# Tuning a minibinder, one mutation at a time

The target is a pyridoxamine 5'-phosphate oxidase N-terminal domain-containing protein.

Target sequence: MNDVVKFLQDSPIQYLATVGSDNKAKCRPFTFVGEIDEKLWFCTDNQHEAYMDMQYNPWIEFAGPGSENSWMRLSGKAVFEENMEAKKICLSVPLVKEYYKTADNPALAVFYLADAHAQIADMYENSPKRYDL

Starting minibinder: GSALERELLRAVDGKSAKEAYNRVKFLLSSFDLEDEIEEMALKFFRREIKKAKSQKEKRRVARDFAPDLEFFLTLISQ

Here is the predicted structure of the unmutated complex.
């Protein structure tokens, strides 16, 4: 877990692939919120396509670059669950706070990644490091 | 830093709060944001940059605003 968390903290913008209700791949940038009780948490807006896709099919994958010519693939099941700590971290970003106002805003949704698997690779090693989370 | 951070630092370096605001407004116009969202982000930046009394403080405002803006834009565009 610590290597994956460090990767996400150092490169918080990753790219989330979802399956739409049309069964087609969709992809967009996504931001890591933090690790809470050994789970990786993310935030989204329940009015957006990503949220709808994850309700349709919760199996998702993040991919994105890290430092020193590295990259990660992080897959798992999105589990939406109320978590005030996760919402507070999201709202600690001033523009997010300005837009959503409070953690009670019904549009703000948080989820963690269950049954997660990560693969971190770079240009300098022969094989990727793998993690079950 | 990020490309956005570099552009924001360039927008504030050697500039008054008003000049910095106008440069950031131009920069944000390239993001094709809805008018209300752009206005909110600009009002927030203007509020912060007007508090800055020195170039050091203006640079700090820019450095803080870059990741905040990146996170926010990522969240609202999903």
């Amino acid at each position: 877990m610590n290597d994956v968390v460090k990767f996400l903290q150092d490169s918080p913008i990753q790219y989330l692939a979802t399956v739409g209700s049309d069964n087609k791949a969709k992809c967009r940038p996504f931001t890591f919120v933090g690790e809470i009780d050994e789970k990786l948490w993310f935030c989204t807006d329940n009015q957006h396509e990503a949220y709808m896709d994850m309700q349709y099919n919760p199996w998702i994958e993040f991919a994105g670059p890290g430092s020193e010519n590295s990259w990660m693939r992080l897959s798992g099941k999105a589990v939406f669950e109320e978590n005030m700590e996760a919402k507070k971290i999201c709202l600690s970003v001033p523009l997010v706070k300005e837009y959503y106002k409070t953690a009670d805003n019904p549009a703000l949704a948080v989820f963690y990644l269950a049954d997660a698997h990560a693969q971190i690779a770079d240009m300098y090693e022969n094989s990727p490091k793998r993690y079950d989370l | 830093g990020s490309a956005l951070e570099r552009e924001l630092l360039r927008a504030v370096d050697g500039k008054s709060a008003k000049e910095a605001y106008n440069r950031v407004k131009f920069l944000l116009s390239s993001f094709d944001l809805e008018d209300e969202i752009e206005e909110m982000a600009l009002k927030f930046f203007r509020r912060e940059i007007k508090k800055a009394k020195s170039q050091k403080e203006k640079r700090r405002v820019a450095r803080d605003f870059a990741p905040d803006l990146e996170f926010f834009l990522t969240l609202i565009s999903q």

Every structure and binding outcome here is a computed prediction, and none has been measured.

Round 1. As long as it carries Q78H, the binder is predicted to underperform the starting design, our first template. In the binder's terminal loop, Gln78 lies against target Arg28, Phe30, Thr44 and His48, and hydrogen-bonds to Thr44 and the Ala50 backbone. Histidine keeps those bonds and adds others to the backbone of target Pro29 and Glu49, but leaves Arg28 and His48. Nearby, binder Thr74 trades contact with target Phe30 for a hydrogen bond to Thr31. The lost packing may outweigh the new bonds, and Gln78 stays.

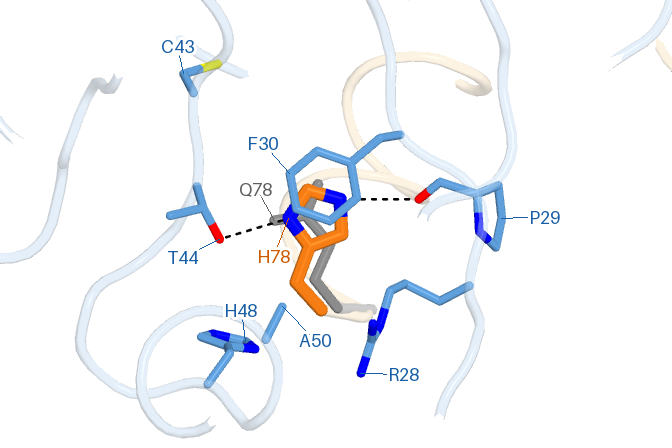
Q78H, with the old side chain in gray, the new one in orange, and target residues including Arg28, Phe30, Thr44 and His48 in blue. Throughout, dashed lines are the polar contacts of just the one model drawn; the description keeps to bonds found in a majority of the models.

Round 2. Relative to the template, F44Y is expected to benefit binding. Phe44, on binder helix 3, rests on target Pro94 and Leu95. Tyrosine preserves both contacts and also reaches target Glu98, so a ring with a polar tip seems to suit this boundary between hydrophobic and charged surface. Tyr44 joins the template.

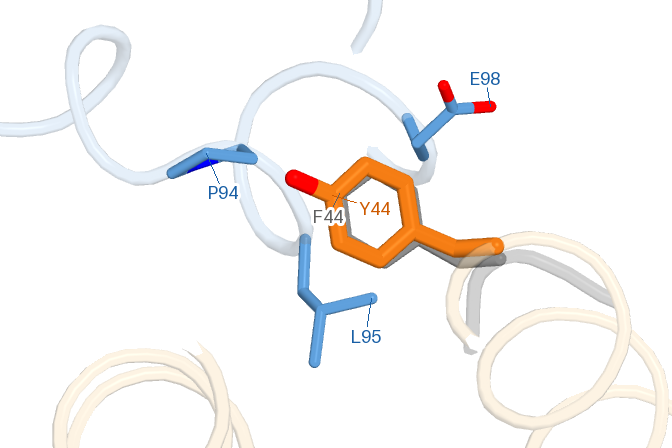
F44Y beside target Pro94, Leu95 and Glu98.

Round 3. With K18E, predicted binding comes out about equal to the template's. Neither lysine nor glutamate makes lasting contact with the target from this spot on binder helix 2, which probably explains why reversing the charge matters so little. The template keeps Lys18.

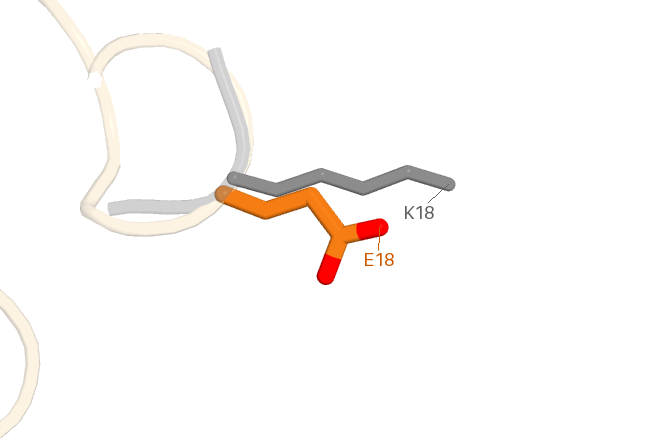
K18E, with no target residue near enough to draw.

Round 4. The computed effect of A41G on binding is detrimental. The methyl group of Ala41, on binder helix 3, sits against target Leu95. Glycine only grazes that leucine, and binder Phe65 loses contact with it too. Thinner packing and glycine's low helix propensity could both contribute, and Ala41 remains.

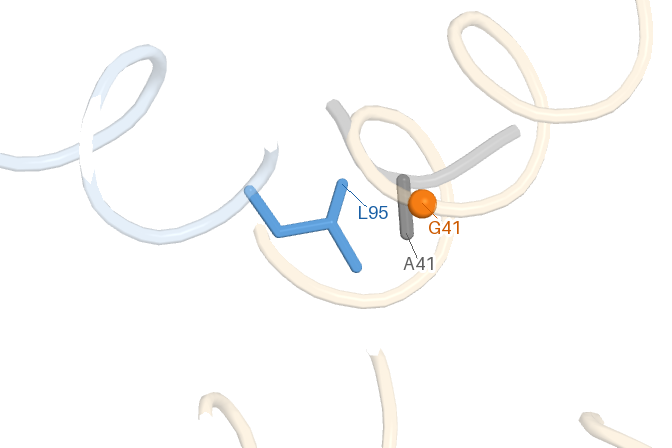
A41G next to target Leu95.

Round 5. As long as F72P is included, the binder is expected to fall far behind the template. Phe72, on binder helix 4, nestles among target Leu95, Val96 and Tyr99. The proline variant cannot be placed reliably on the target, so its contacts are unknown. Proline removes the aromatic ring and cannot donate a helical backbone hydrogen bond, plausibly disrupting both packing and helix. Phe72 is retained.

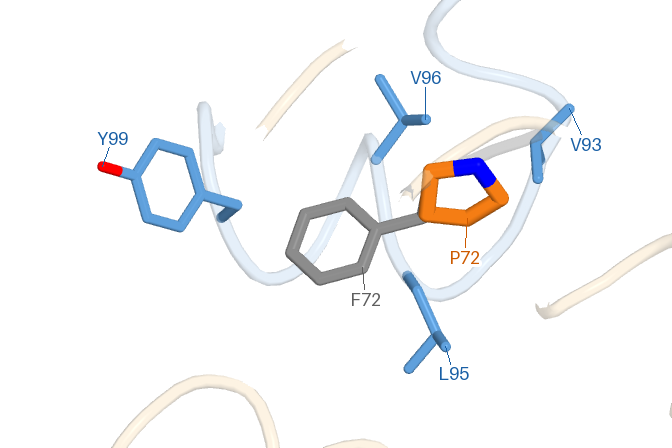
F72P with target Val93, Leu95, Val96 and Tyr99.

Round 6. L75F is predicted to harm binding relative to the template. Leu75, on binder helix 4, fits against target Cys43, Thr44, Val96 and Tyr100, while its backbone hydrogen-bonds to His48. Phenylalanine reaches target Cys90 but gives up Val96 and that bond. Its neighbors suffer too: binder Phe71 leaves target Cys43 and Cys90, and binder Ile76 loses its own backbone bond to His48. The ring appears to crowd the pocket, and Leu75 stays.

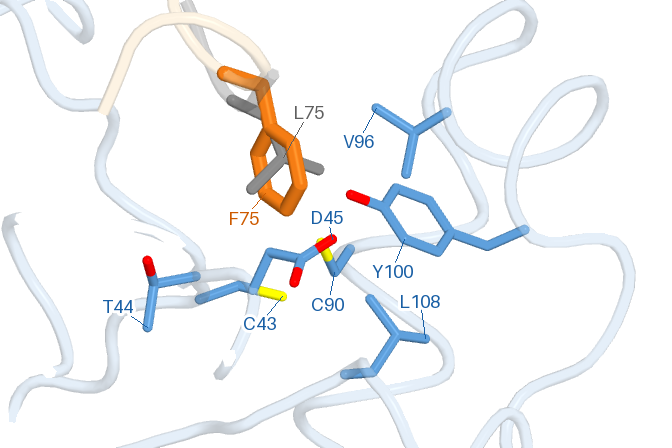
L75F among target residues including Cys43, Thr44, Cys90, Val96 and Tyr100.

Round 7. With T74F, modelled binding comes out weaker than the template's. Thr74, on binder helix 4, lies along a target strand at Pro29, Phe30 and Thr31. Of these, phenylalanine keeps only Pro29, while adding target Ile13. Farther away, binder Arg47 loses its salt bridge to target Glu98, and binder Phe65 parts from target Leu95. A compact threonine may simply fit this strand better, and it is kept.

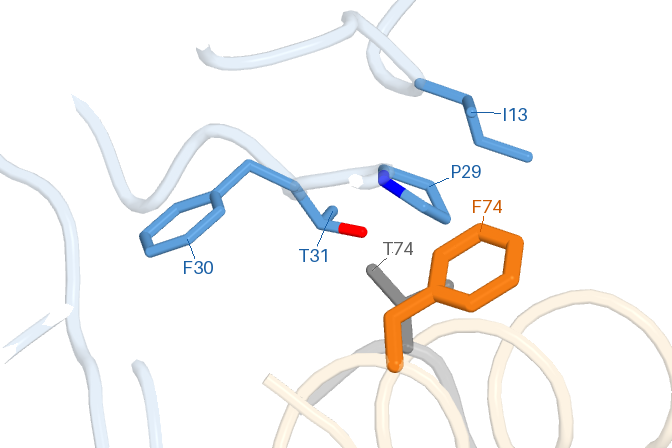
T74F facing target Ile13, Pro29, Phe30 and Thr31.

Round 8. The predicted effect of D68L on binding is unfavorable. Asp68, on binder helix 4, touches target Val93 and Pro94, whereas leucine touches Pro94 and Leu95. A hydrophobic side chain looks like a natural match here, yet binder Phe65 and Leu69 both lose their hold on target Leu95. The newcomer may be displacing useful neighbors, and the template is unchanged.

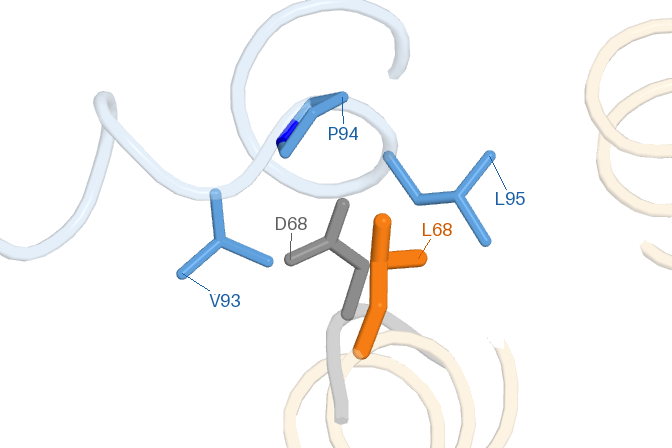
D68L alongside target Val93, Pro94 and Leu95.

Round 9. With E70F in place, the binder is predicted to trail the template. Glu70, on binder helix 4, only brushes target Ile13. Phenylalanine settles against it, and binder Thr74 gains a hydrogen bond to target Thr31. These apparent gains do not explain the result. Glu70 stays.

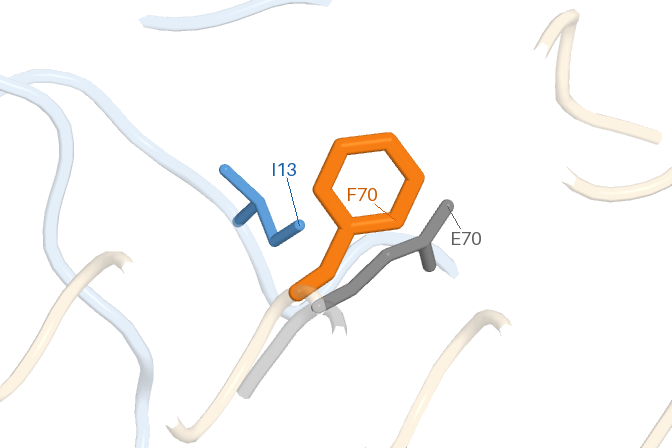
E70F near target Ile13.

Round 10. Compared with the template, T74N is expected to weaken binding. Asparagine hydrogen-bonds to target Thr31 and still touches Pro29, but lacks threonine's packing against Phe30 and Thr31. Binder Glu70 gains contact with target Ile13, while binder Phe65 loses target Leu95. Together with T74F, this suggests that the strand prefers threonine's short, branched shape to either extra bulk or extra polarity. Thr74 remains.

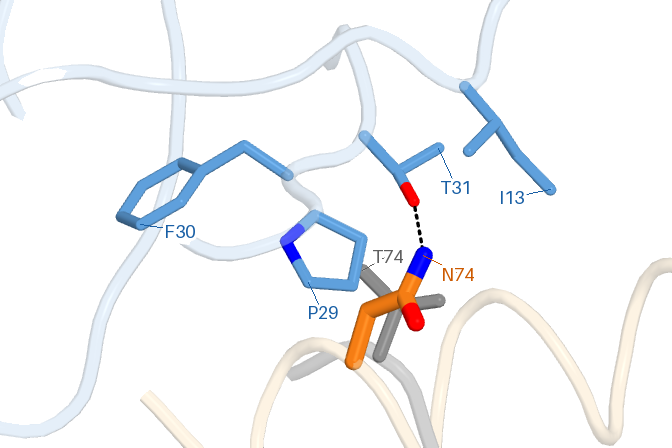
T74N with target Ile13, Pro29, Phe30 and Thr31.

Round 11. With I37M, computed binding comes out weaker than the template's. Ile37, on binder helix 3, makes only glancing contact with target Tyr99 in this template. The longer methionine leans on that ring, but binder Ile76 loses touch with it. Trading one contact for another may not repay the cost of ordering a flexible side chain. Ile37 is kept.

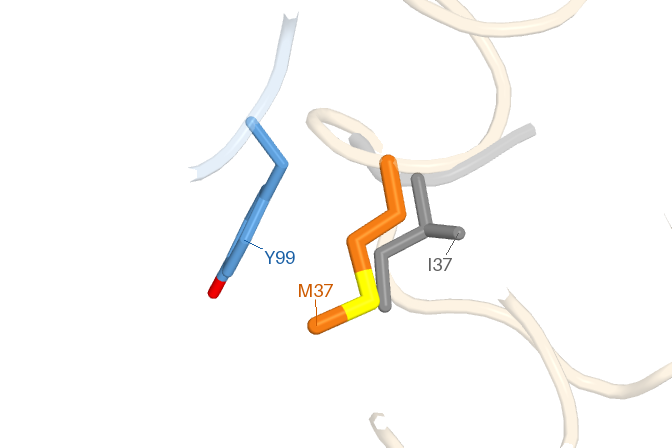
I37M beside target Tyr99.

Round 12. The modelled effect of D68S on binding is favorable. Where binder Asp68 rests against target Val93 and Pro94, serine instead hydrogen-bonds to the backbone of target Leu95. It probably helps by taking a charge away from a hydrophobic patch and offering a hydroxyl small enough to fit without displacing its neighbors. Ser68 joins Tyr44 in the template.

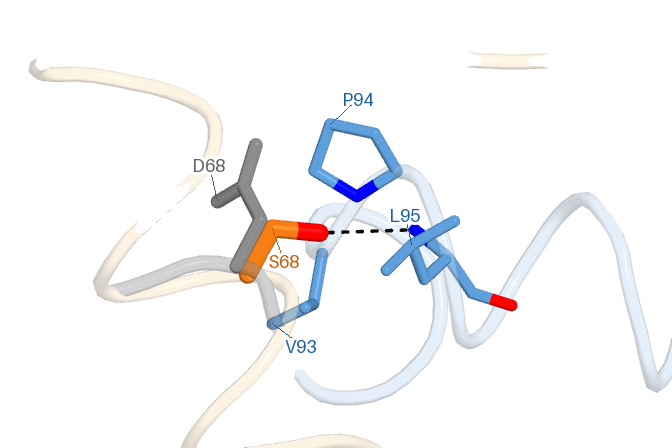
D68S alongside target Val93, Pro94 and Leu95.

Round 13. As long as it carries F65W, the binder is predicted to underperform the template by a wide margin. Phe65, on binder helix 4, contacts target Leu95, and so does tryptophan, although binder Thr74 loses target Thr31. The larger ring might shift the helix, but the contacts hardly account for so large a drop. Phe65 stays.

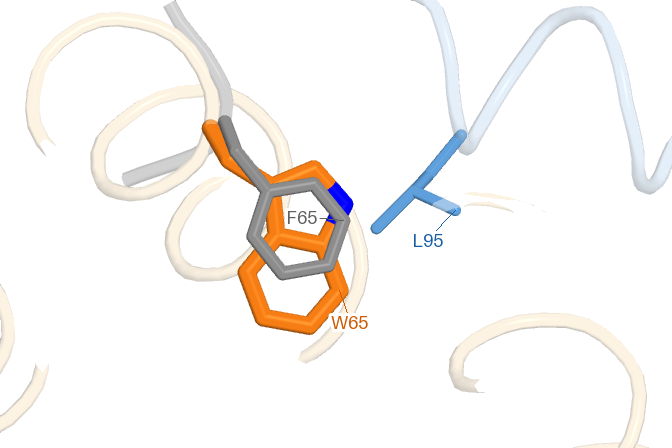
F65W next to target Leu95.

Round 14. Relative to the template, F65L is expected to be strongly detrimental to binding. Leucine only skims target Leu95, where phenylalanine makes full contact, and binder Met40 now touches Leu95 as well. Hydrophobicity alone seems insufficient, with phenylalanine's particular shape perhaps mattering more. The mutation is dropped.

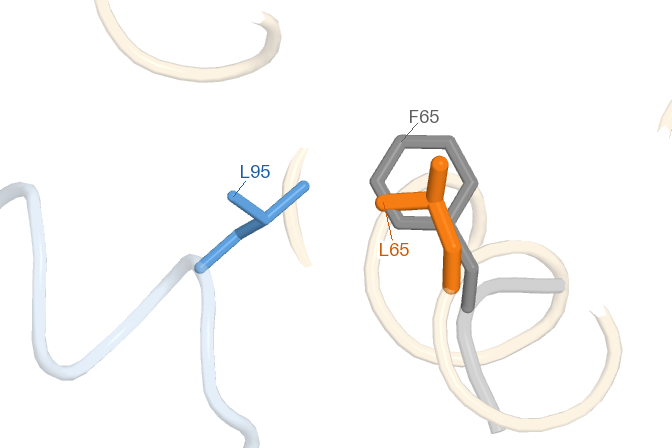
F65L next to target Leu95.

Round 15. With L75R, predicted binding comes out far weaker than the template's. No dependable bound arrangement emerges, so there are no new contacts to inspect. Binder Leu75 occupies a largely nonpolar pocket lined by target Cys43, Thr44, Val96 and Tyr100. Arginine presumably fits poorly there, as phenylalanine seems to, with the added cost of burying a charge. Leu75 is retained.

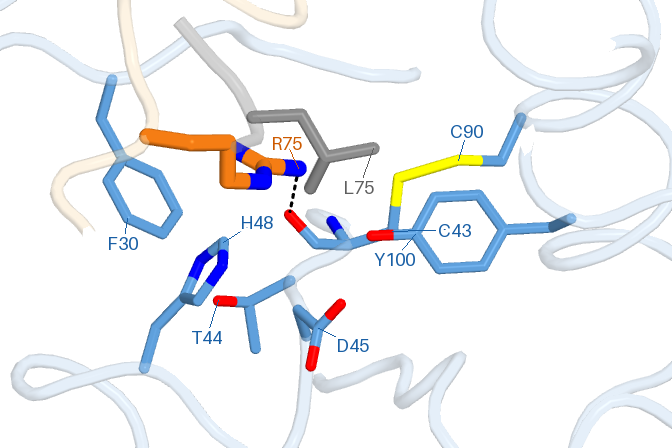
L75R among target residues including Cys43, Thr44, Asp45, His48 and Tyr100.

Round 16. The computed effect of F65N on binding is detrimental. Asparagine gives up phenylalanine's contact with target Leu95 and finds no stable replacement. Meanwhile, binder Phe45 reaches target Leu95, and binder Glu70 meets target Ile13. That rearrangement might explain why the penalty is milder than with tryptophan or leucine. Phe65 again stays.

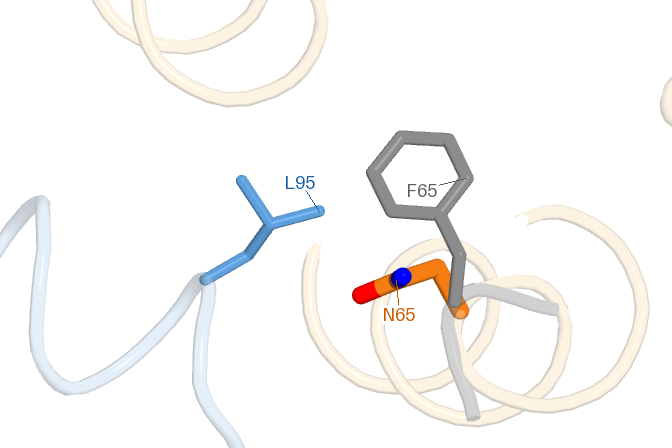
F65N next to target Leu95.

Round 17. With I76R included, the binder is expected to fall short of the template. Ile76, on binder helix 4, hydrogen-bonds through its backbone to target His48. Arginine loses that bond but forms a salt bridge with target Asp45, hydrogen-bonds to Tyr99 and Tyr100, and lies against Tyr99. The richer contacts do not explain the decline, though stripping water from a long, charged side chain can be costly. Ile76 remains.

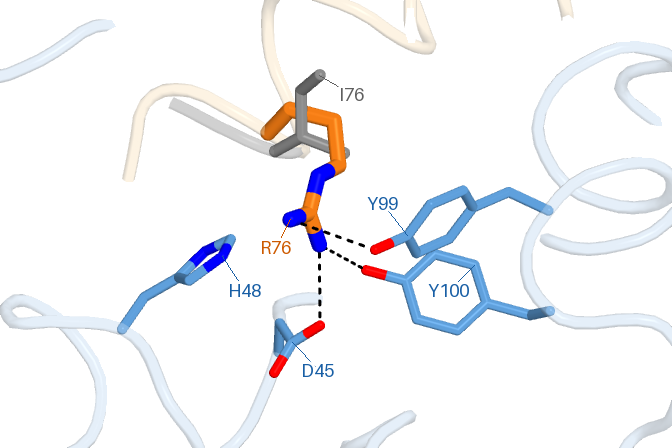
I76R with target Asp45, His48, Tyr99 and Tyr100.

Round 18. S68K is predicted to be highly damaging to binding relative to the template. Lysine touches target Val93 and Pro94 but forfeits serine's bond to the Leu95 backbone. Binder Phe65 and Leu69 both leave target Leu95, and the salt bridge from binder Arg47 to target Glu98 breaks. As with D68L, a larger side chain seems to prop the surfaces apart. Ser68 stays.

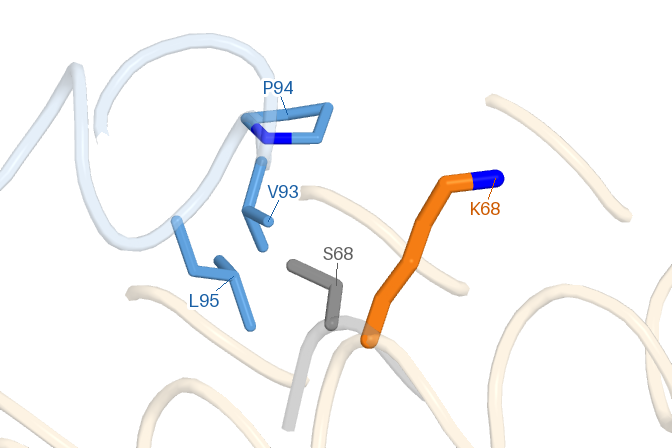
S68K alongside target Val93, Pro94 and Leu95.

The best design overall carries F44Y and D68S. It is predicted to bind far better than the starting minibinder, and its interface is modelled with confidence.

Final sequence: GSALERELLRAVDGKSAKEAYNRVKFLLSSFDLEDEIEEMALKYFRREIKKAKSQKEKRRVARDFAPSLEFFLTLISQ

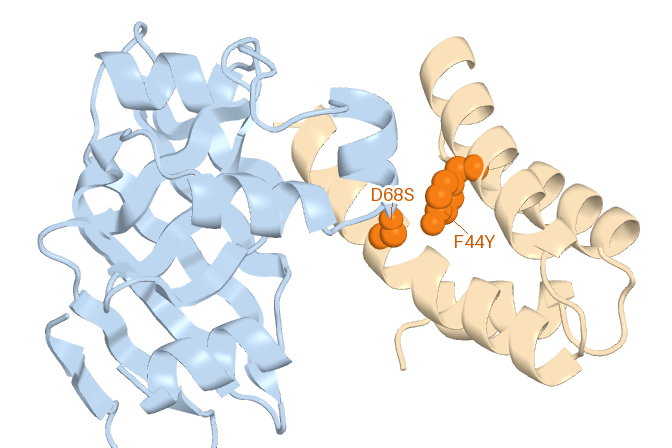
The final complex, with the target in pale blue, the binder in pale orange, and the F44Y and D68S side chains as orange spheres.

The predictions favor a binder that closely surrounds the target's helical patch from Pro94 to Tyr100. Binder Ala41, Tyr44, Phe65, Leu69 and Phe72 gather around target Leu95, while binder Ile37, Met40 and Phe72 cover target Tyr99. Position 65 does best with phenylalanine among the residues tried. Polar groups have specific places in this mostly hydrophobic surface: tyrosine at binder position 44 reaches target Glu98, binder Arg47 pairs with that same glutamate, and a small serine at position 68 bonds to the target backbone.

Toward the binder's C-terminus, the favored design has aromatic Phe71 against target Thr31, Cys43, Cys90, Val93 and Val96, with a medium-sized, nonpolar leucine beside it at position 75. A compact threonine at 74 follows the target strand, the backbone of binder Ile76 bonds to target His48, and binder Gln78 ties the tail to target Thr44 and Ala50.

The predictions argue against glycine at binder position 41, proline at 72, bulky side chains at 68 or 74, and a ring or positive charge at 75. They also caution against chasing contacts for their own sake, since new ones at 37, 70, 76 and 78 all come with weaker predicted binding. What they favor is a modest change that adds a well-placed interaction and leaves the neighbors' packing intact.